# Nanobody mutations against a phage head-to-tail stopper

This site on the head-to-tail stopper from Caudoviricetes posed a mixed chemical problem. A loop presented small hydrophobic side chains among polar backbone groups, next to a helix bearing valine, leucine and arginine. A binder had to cover the greasy surfaces without leaving buried polar groups short of hydrogen bonds.

Target sequence: MSKATTIHNATAQALVVDSVGHIVGGGETADITIDAVTYRLIENGSIIVIEQPKPERESDSKTKRASRRSDADEKNGD

Starting nanobody, 114 residues: QVQLVETGGGLVQPGGSLRLSCTASGFSISNQFLTWYRQAPGKQRELVAVIVSILGKSNYTDSVRGRFTISRDNTKNMVYLQMNSLKPEDTAVYYCNVLLSDSWGQGTQVTVSS

The predicted pose of the binder on its target:
């Protein structure tokens, strides 16, 4: 199971983003394995986790009873 | 007590070289991630380089990549920054620290000017 996560450096300054020493420039993104260094940066707002594409199984609606209504949640024509 | 002391700064002309030293006392650097930061007048302190283990893996910001080299000597409990091809924009107070520490020493002044 992959643990790679896309993160965004929300600051203007380059940051060491993990325990292996990856540096992400201000405003840039990277795919990393999140660890304790990363979590401290997420906690203080310096790093934002960019979520993976939404799962196809769940509607974007607040209604769970309408799960067959899943075609509104996709851009799969790309 | 735990202390990191930076030395080796000075005045140098553009294109010159300096080697900064950082002496740790009160703890062993062997299992620590060590960094160099710098702060120019009126600017925020910014990352320059990191060395992440005794295996010697290092990384740099783009502004210094290829010109600066971070290294460590665990037996002397020291960290170094070799700075080559210095430019006026490298003028700053340079600090070494353990990664993510907010406790800073006095730093060492580097001035690159004609």

Every structure and binding outcome described here was computed rather than measured. Numbering is sequential along each chain and follows no antibody scheme.

In the starting model, the nanobody's Phe33, Leu47, Val50, Val52, Asn59 and Thr61 lay along the target loop, and Gln44 hydrogen-bonded to target Gln13. Its Leu99 and Leu100 reached the helix. Each mutant was made from the best design so far and compared with it, and mutations were carried forward only where stated.

## 1. Phe33 to Val, Leu99 to Gly, Leu100 to Asp

Changing Phe33 to Val, Leu99 to Gly and Leu100 to Asp lowered predicted affinity. Phe33 had rested on target Ser19, Leu99 on target Val16 and Val37, and Leu100 on target Arg40. The mutant could not be placed reliably. Lost hydrophobic surface probably outweighed any attraction between aspartate and arginine.

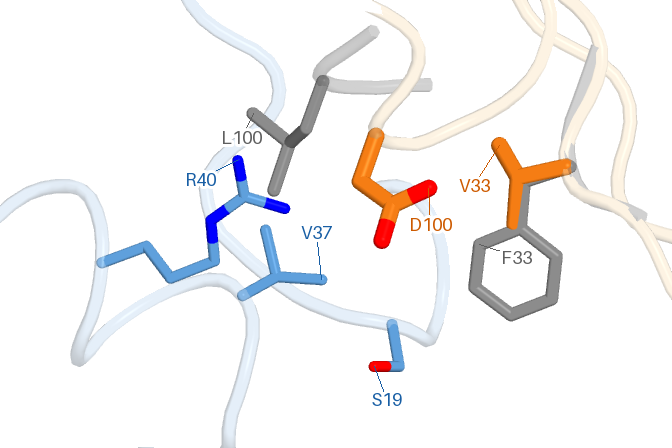
Leu100 to Asp and Phe33 to Val on the earlier pose, with old side chains gray, new ones orange, and target Ser19, Val37 and Arg40 blue. Dashes in these pictures mark polar contacts in a single prediction; the description keeps to bonds found in a majority of the models.

## 2. Val52 to Phe

The Val52 to Phe mutant was predicted to bind worse. This CDR2 valine had sat against target Val20, and with phenylalanine the binding arrangement became uncertain. The ring may have been too bulky so close to the loop.

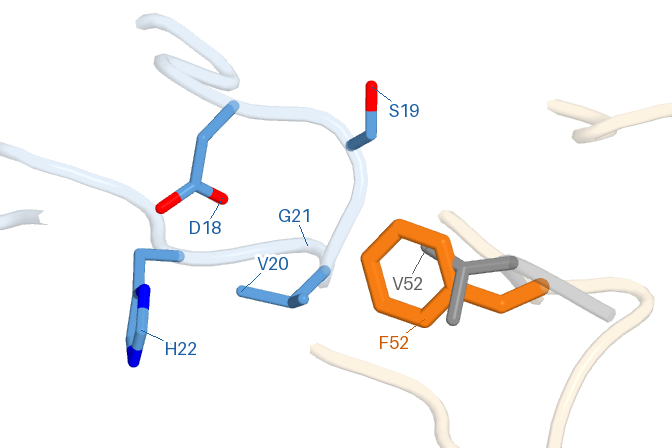
Val52 to Phe on the earlier pose, beside target Asp18 through His22.

## 3. Val50 to Thr

Computed binding went down with Val50 to Thr. The valine, also in CDR2, had touched target Val16, while the mutant gave no dependable complex. Threonine has nearly the same shape, which suggests that its hydroxyl was unwelcome against a nonpolar surface.

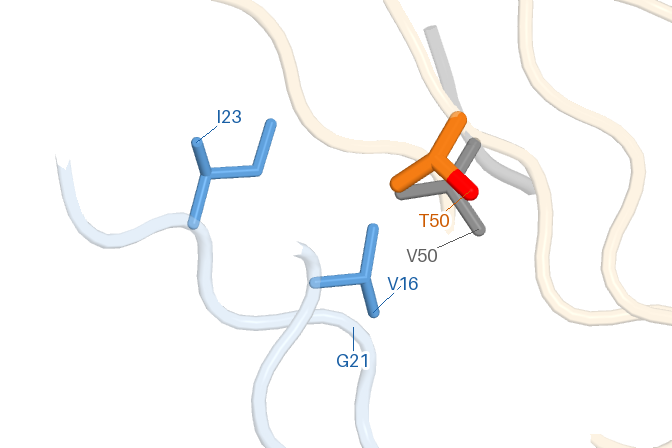
Val50 to Thr, with target Val16, Gly21 and Ile23.

## 4. Val50 to Lys, Asn59 to Leu, Leu100 to Gln

Together, Val50 to Lys, Asn59 to Leu and Leu100 to Gln were inferior by the score. The original residues had met target Val16, Gly21, Ile23 and Arg40, but their replacements could not be located with confidence. Burying a charge or losing a hydrogen bond could have contributed, and the effects were inseparable here.

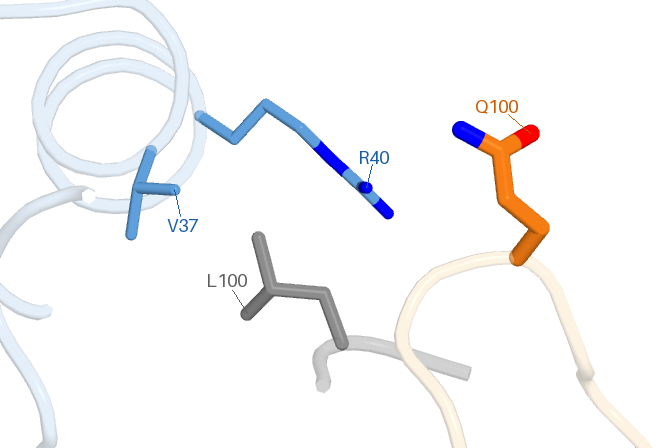
Leu100 to Gln on the earlier pose, near target Val37 and Arg40.

## 5. Asn59 to Leu

On its own, Asn59 to Leu was predicted to be harmful. The CDR2 asparagine had hydrogen-bonded to the backbone of target Gly21 while leaning on target Ile23. No trustworthy pose emerged with leucine, perhaps because it is similar in size but cannot make that bond.

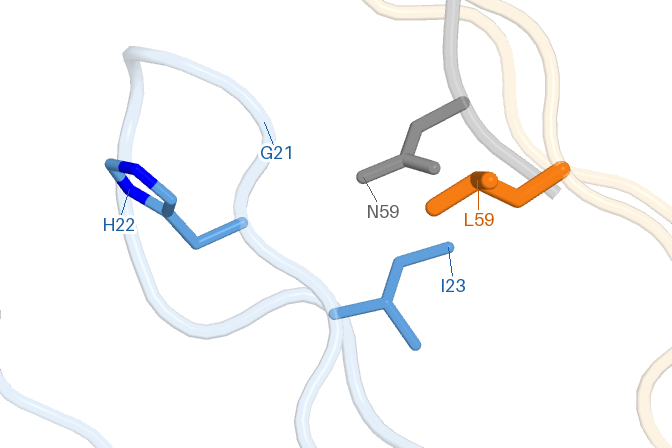
Asn59 to Leu, with target Gly21, His22 and Ile23.

## 6. Asn59 to Asp

Predicted affinity was lower for Asn59 to Asp. The contacts with target Gly21 and Ile23 gave way to an uncertain placement. Aspartate keeps asparagine's outline but swaps its donor amide for a charged acceptor, so the target backbone may have needed a donor.

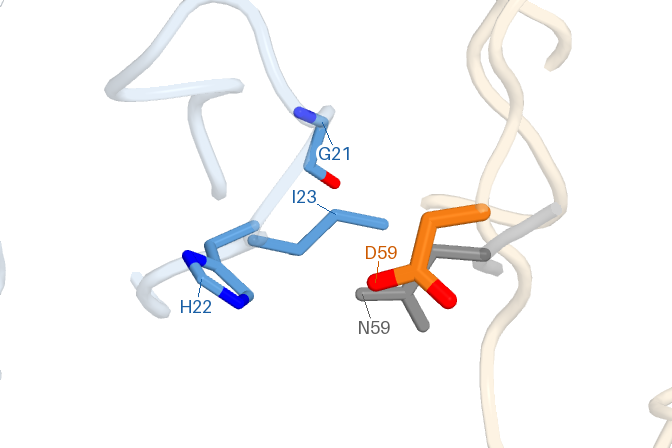
Asn59 to Asp, with target Gly21, His22 and Ile23.

## 7. Ser28 to Thr, Ser30 to Ile, Leu100 to Phe

The mutant combining Ser28 to Thr, Ser30 to Ile and Leu100 to Phe was predicted to bind far better, and all three mutations were carried forward. In CDR3, Leu100 had met only target Arg40, whereas Phe100 also covered target Val37 and Leu41. A broad ring suits these helical side chains, including the hydrocarbon stem of arginine.

CDR1 positions 28 and 30 made no lasting target contact before or after. Phe100 was therefore the likeliest contributor, although no mutant isolated it.

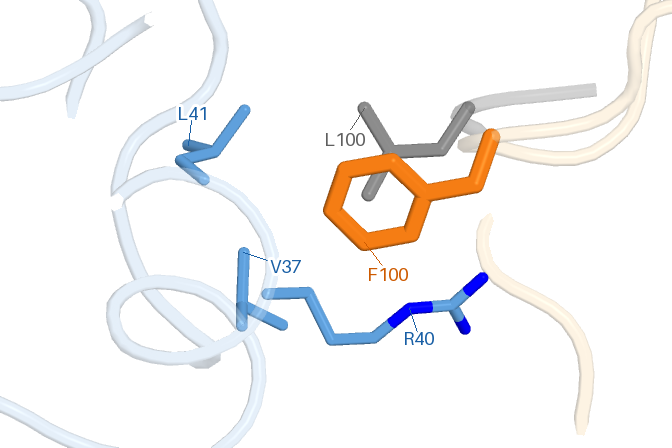
Leu100 to Phe, with the old binder laid onto the new pose, beside target Val37, Arg40 and Leu41.

## 8. Val52 to Asn

Val52 to Asn sent computed binding sharply down. Valine had pressed against target Val20, but asparagine only grazed target Ser19. The binder's Gln44 regained its starting hydrogen bond to target Gln13, which apparently could not make up for the lost hydrophobic contact.

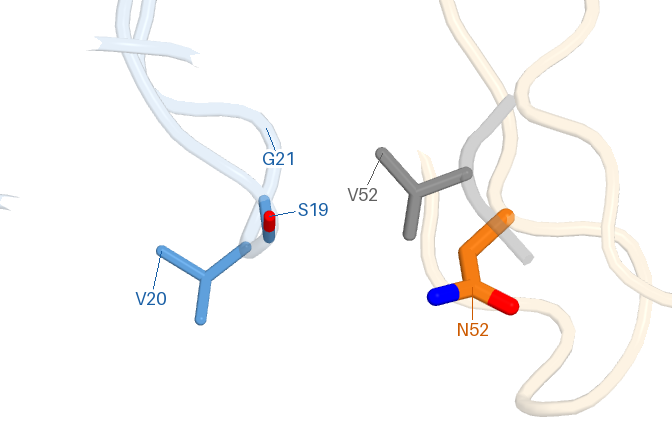
Val52 to Asn, with target Ser19, Val20 and Gly21.

## 9. Lys57 to Arg

Lys57 to Arg was predicted to be harmless, but brought no clear gain and was not kept. Both side chains merely brushed target Val20, as might be expected of long, positive residues at the rim of an interface.

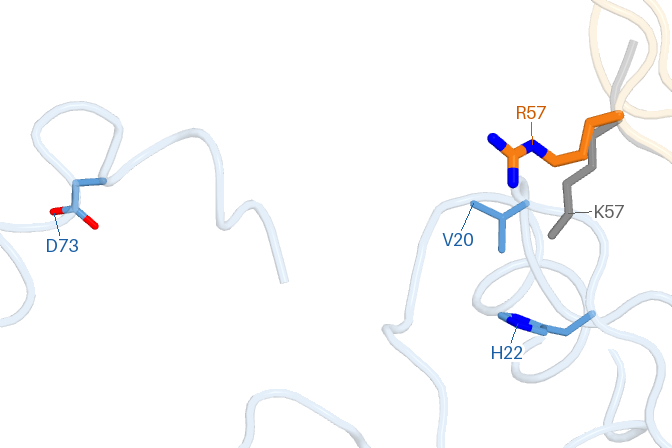
Lys57 to Arg, with target Val20, His22 and Asp73.

## 10. Asn59 to Met

The Asn59 to Met mutant was far inferior by the score. Asparagine had held target Gly21 and Ile23, while methionine yielded no convincing complex. Its flexible chain could in principle cover an isoleucine, but it offers no donor to the backbone.

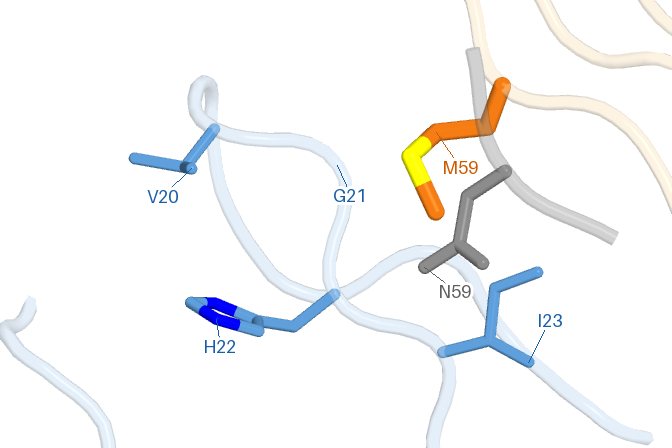
Asn59 to Met, with target Val20 through Ile23.

## 11. Phe33 to His

Computed binding went up with Phe33 to His, and this mutant became the best design so far. The CDR1 phenylalanine had by now been touching target Val37 as well as Ser19. Histidine kept only the serine contact, and the binder's Val52 also settled against that serine. A smaller, polar ring may have better suited this polar part of the loop.

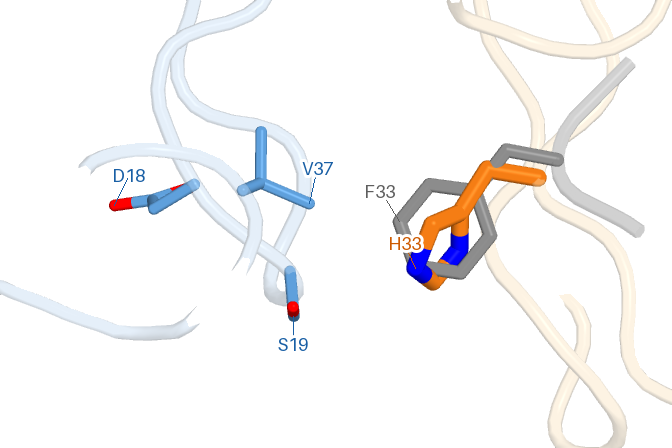
Phe33 to His, with target Asp18, Ser19 and Val37.

## 12. Asn59 to Thr

With Asn59 to Thr, predicted affinity was much lower. The bond to target Gly21 and the contact with target Ile23 could no longer be established, since the pose was unreliable. Threonine can donate a hydrogen bond, but its shorter reach was probably insufficient.

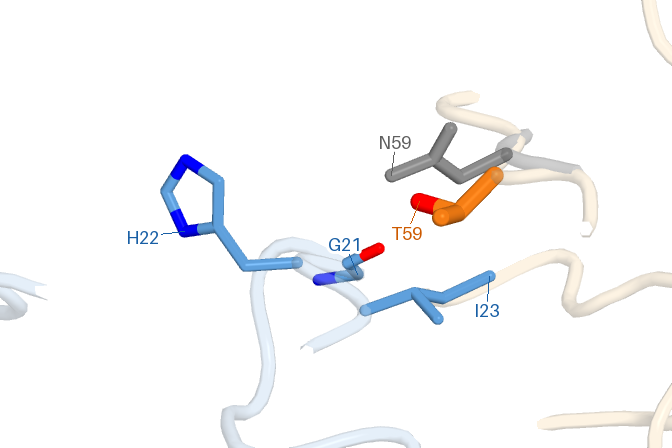
Asn59 to Thr on the earlier pose, near target Gly21, His22 and Ile23.

## 13. Leu99 to Ile

Leu99 to Ile was predicted to be very harmful. Both isomers lay against target Val16 and Val37, so the contacts did not explain the drop. Branching nearer the backbone may have disturbed the fit or the shape of CDR3.

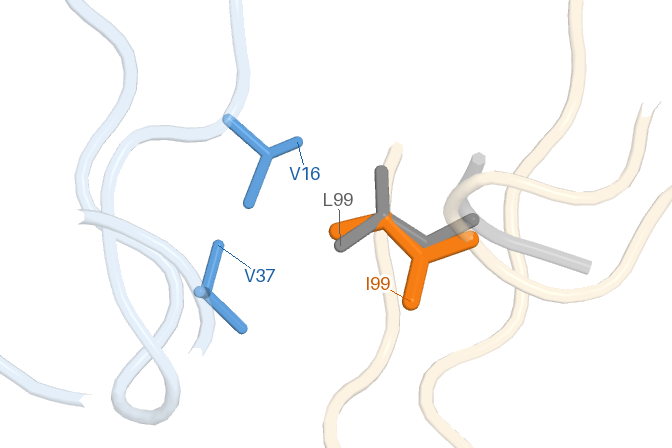
Leu99 to Ile, with target Val16 and Val37.

## 14. Ser53 to Pro

Ser53 to Pro gave higher predicted affinity and was retained. Neither residue made persistent contact with the target. Nearby, however, the binder's His33 gained a hydrogen bond to the backbone of target Ser19, while its Val52 lost contact with that serine. Proline restricts the backbone and may have helped indirectly by steadying CDR2 and its neighbours.

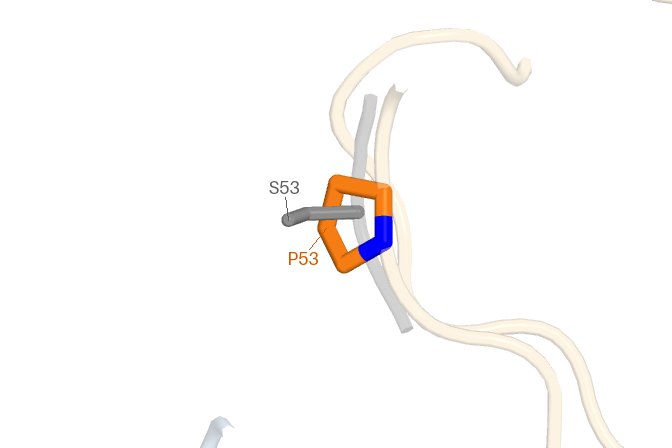
Ser53 to Pro, with no target residue close enough to draw.

## 15. Asn59 to Asp

Made again in this later background, Asn59 to Asp was predicted to bind far worse. Aspartate still leaned on target Ile23, but its hydrogen bond went to the backbone of that residue instead of target Gly21. The switch fitted a donor becoming an acceptor, and the new bond seemed a poor substitute, possibly because partly burying a charge is costly.

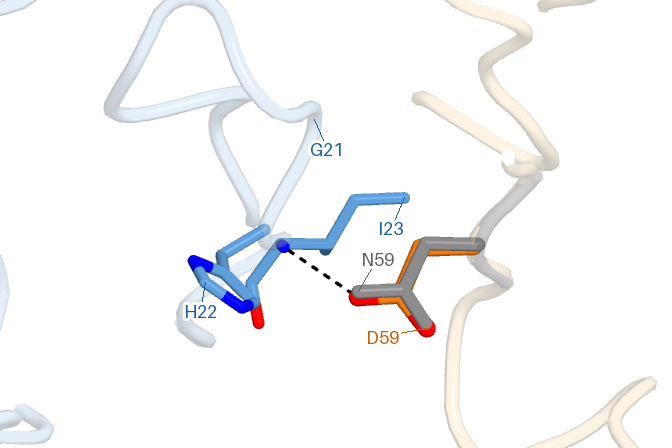
Asn59 to Asp, with the old binder laid onto the new pose, beside target Gly21, His22 and Ile23.

## 16. His33 to Lys, Asn59 to Phe, Phe100 to Gln

Computed binding fell steeply when His33 to Lys, Asn59 to Phe and Phe100 to Gln were combined. The replaced residues had supplied backbone hydrogen bonds to target Ser19 and Gly21 and aromatic cover for the target helix. No credible arrangement remained, and the loss could not be assigned to any one mutation.

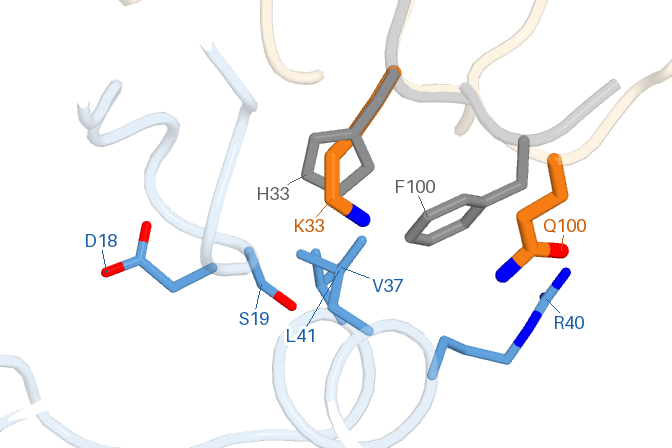
Phe100 to Gln and His33 to Lys on the earlier pose, with target Asp18, Ser19, Val37, Arg40 and Leu41.

## 17. Leu34 to Met

Leu34 to Met left predicted affinity about the same, so leucine stayed. Neither residue engaged the target consistently. This position usually faces a nanobody's core, where a similar hydrophobic side chain may make little difference.

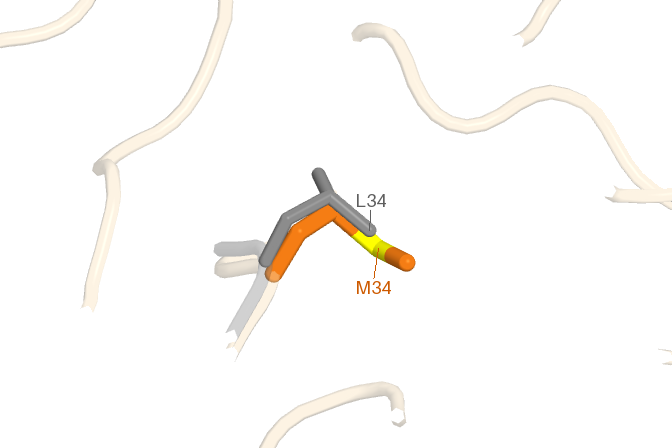
Leu34 to Met, with no target residue near enough to show.

## 18. Val52 to Asn

Repeated with His33 and Pro53 present, Val52 to Asn was greatly inferior by the score. Asparagine hydrogen-bonded to the backbone of target Val20, replacing valine's nonpolar contact with that residue. The bond probably did not repay the lost packing and the cost of stripping water from an amide.

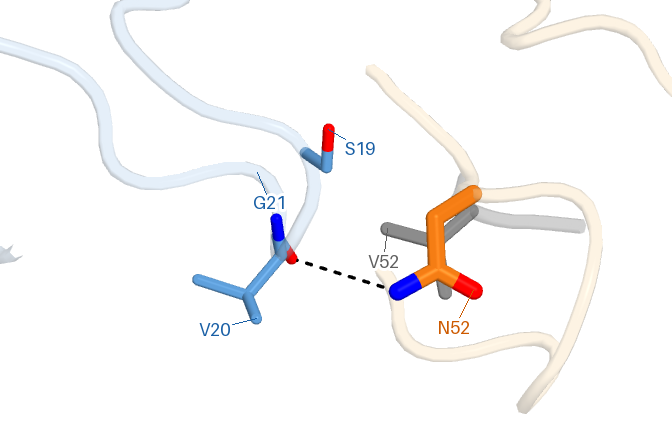
Val52 to Asn, with target Ser19, Val20 and Gly21.

## 19. Leu99 to Val

The Leu99 to Val mutant was predicted to bind much worse. Leucine had bridged Val16 in the target loop and Val37 in the target helix, whereas valine kept no regular contact. Being one carbon shorter, it probably could not reach them.

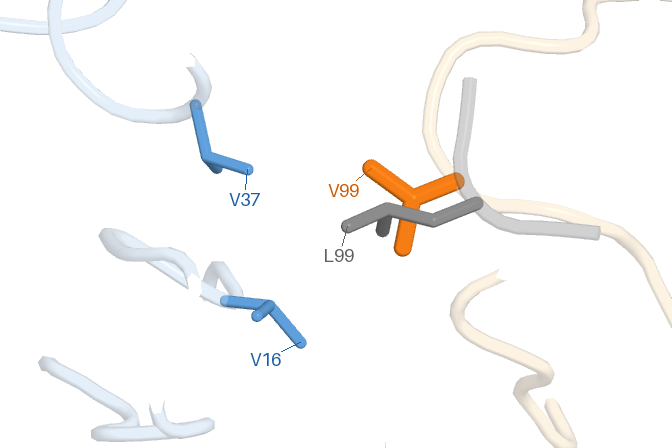
Leu99 to Val, with target Val16 and Val37.

## The final design and what the target favored

The best design overall was mutant 14, carrying Ser28 to Thr, Ser30 to Ile, Phe33 to His, Ser53 to Pro and Leu100 to Phe. It was predicted to bind far better than the start, and its interface was modelled with confidence.

Final sequence: QVQLVETGGGLVQPGGSLRLSCTASGFTIINQHLTWYRQAPGKQRELVAVIVPILGKSNYTDSVRGRFTISRDNTKNMVYLQMNSLKPEDTAVYYCNVLFSDSWGQGTQVTVSS

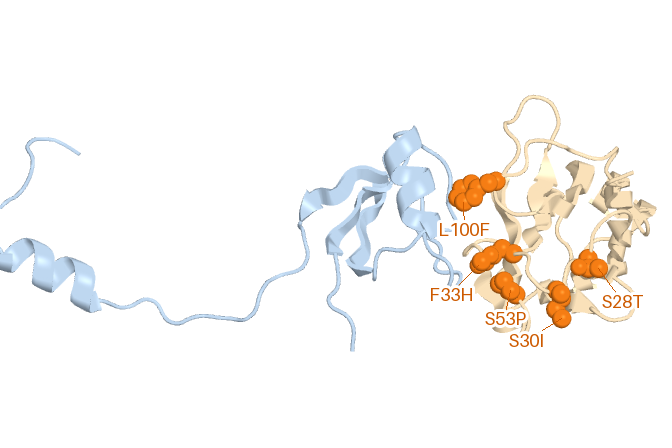
The final complex, with the target pale blue, the binder pale orange and side chains that differ from the start as orange spheres.

Along the target loop, the predictions favored compact hydrophobic side chains beside well-placed hydrogen bonds. The binder's Val50 met target Val16, Gly21 and Ile23, and its Val52 met target Val20. Its Asn59 and His33 bonded to the backbones of target Gly21 and Ser19 respectively, with Pro53 apparently helping indirectly. In the framework, Leu47 covered target Leu15, Val16 and Ile23, and Gln44 bonded to target Gln13, though neither was varied.

Toward the helix, the predictions favored leucine's exact length and branching at binder position 99, and probably an aromatic ring at 100 across target Val37, Arg40 and Leu41. They argued against polar residues at binder positions 50 and 52, a bulky ring at 52, shorter or beta-branched residues at 99, and every replacement tried for Asn59.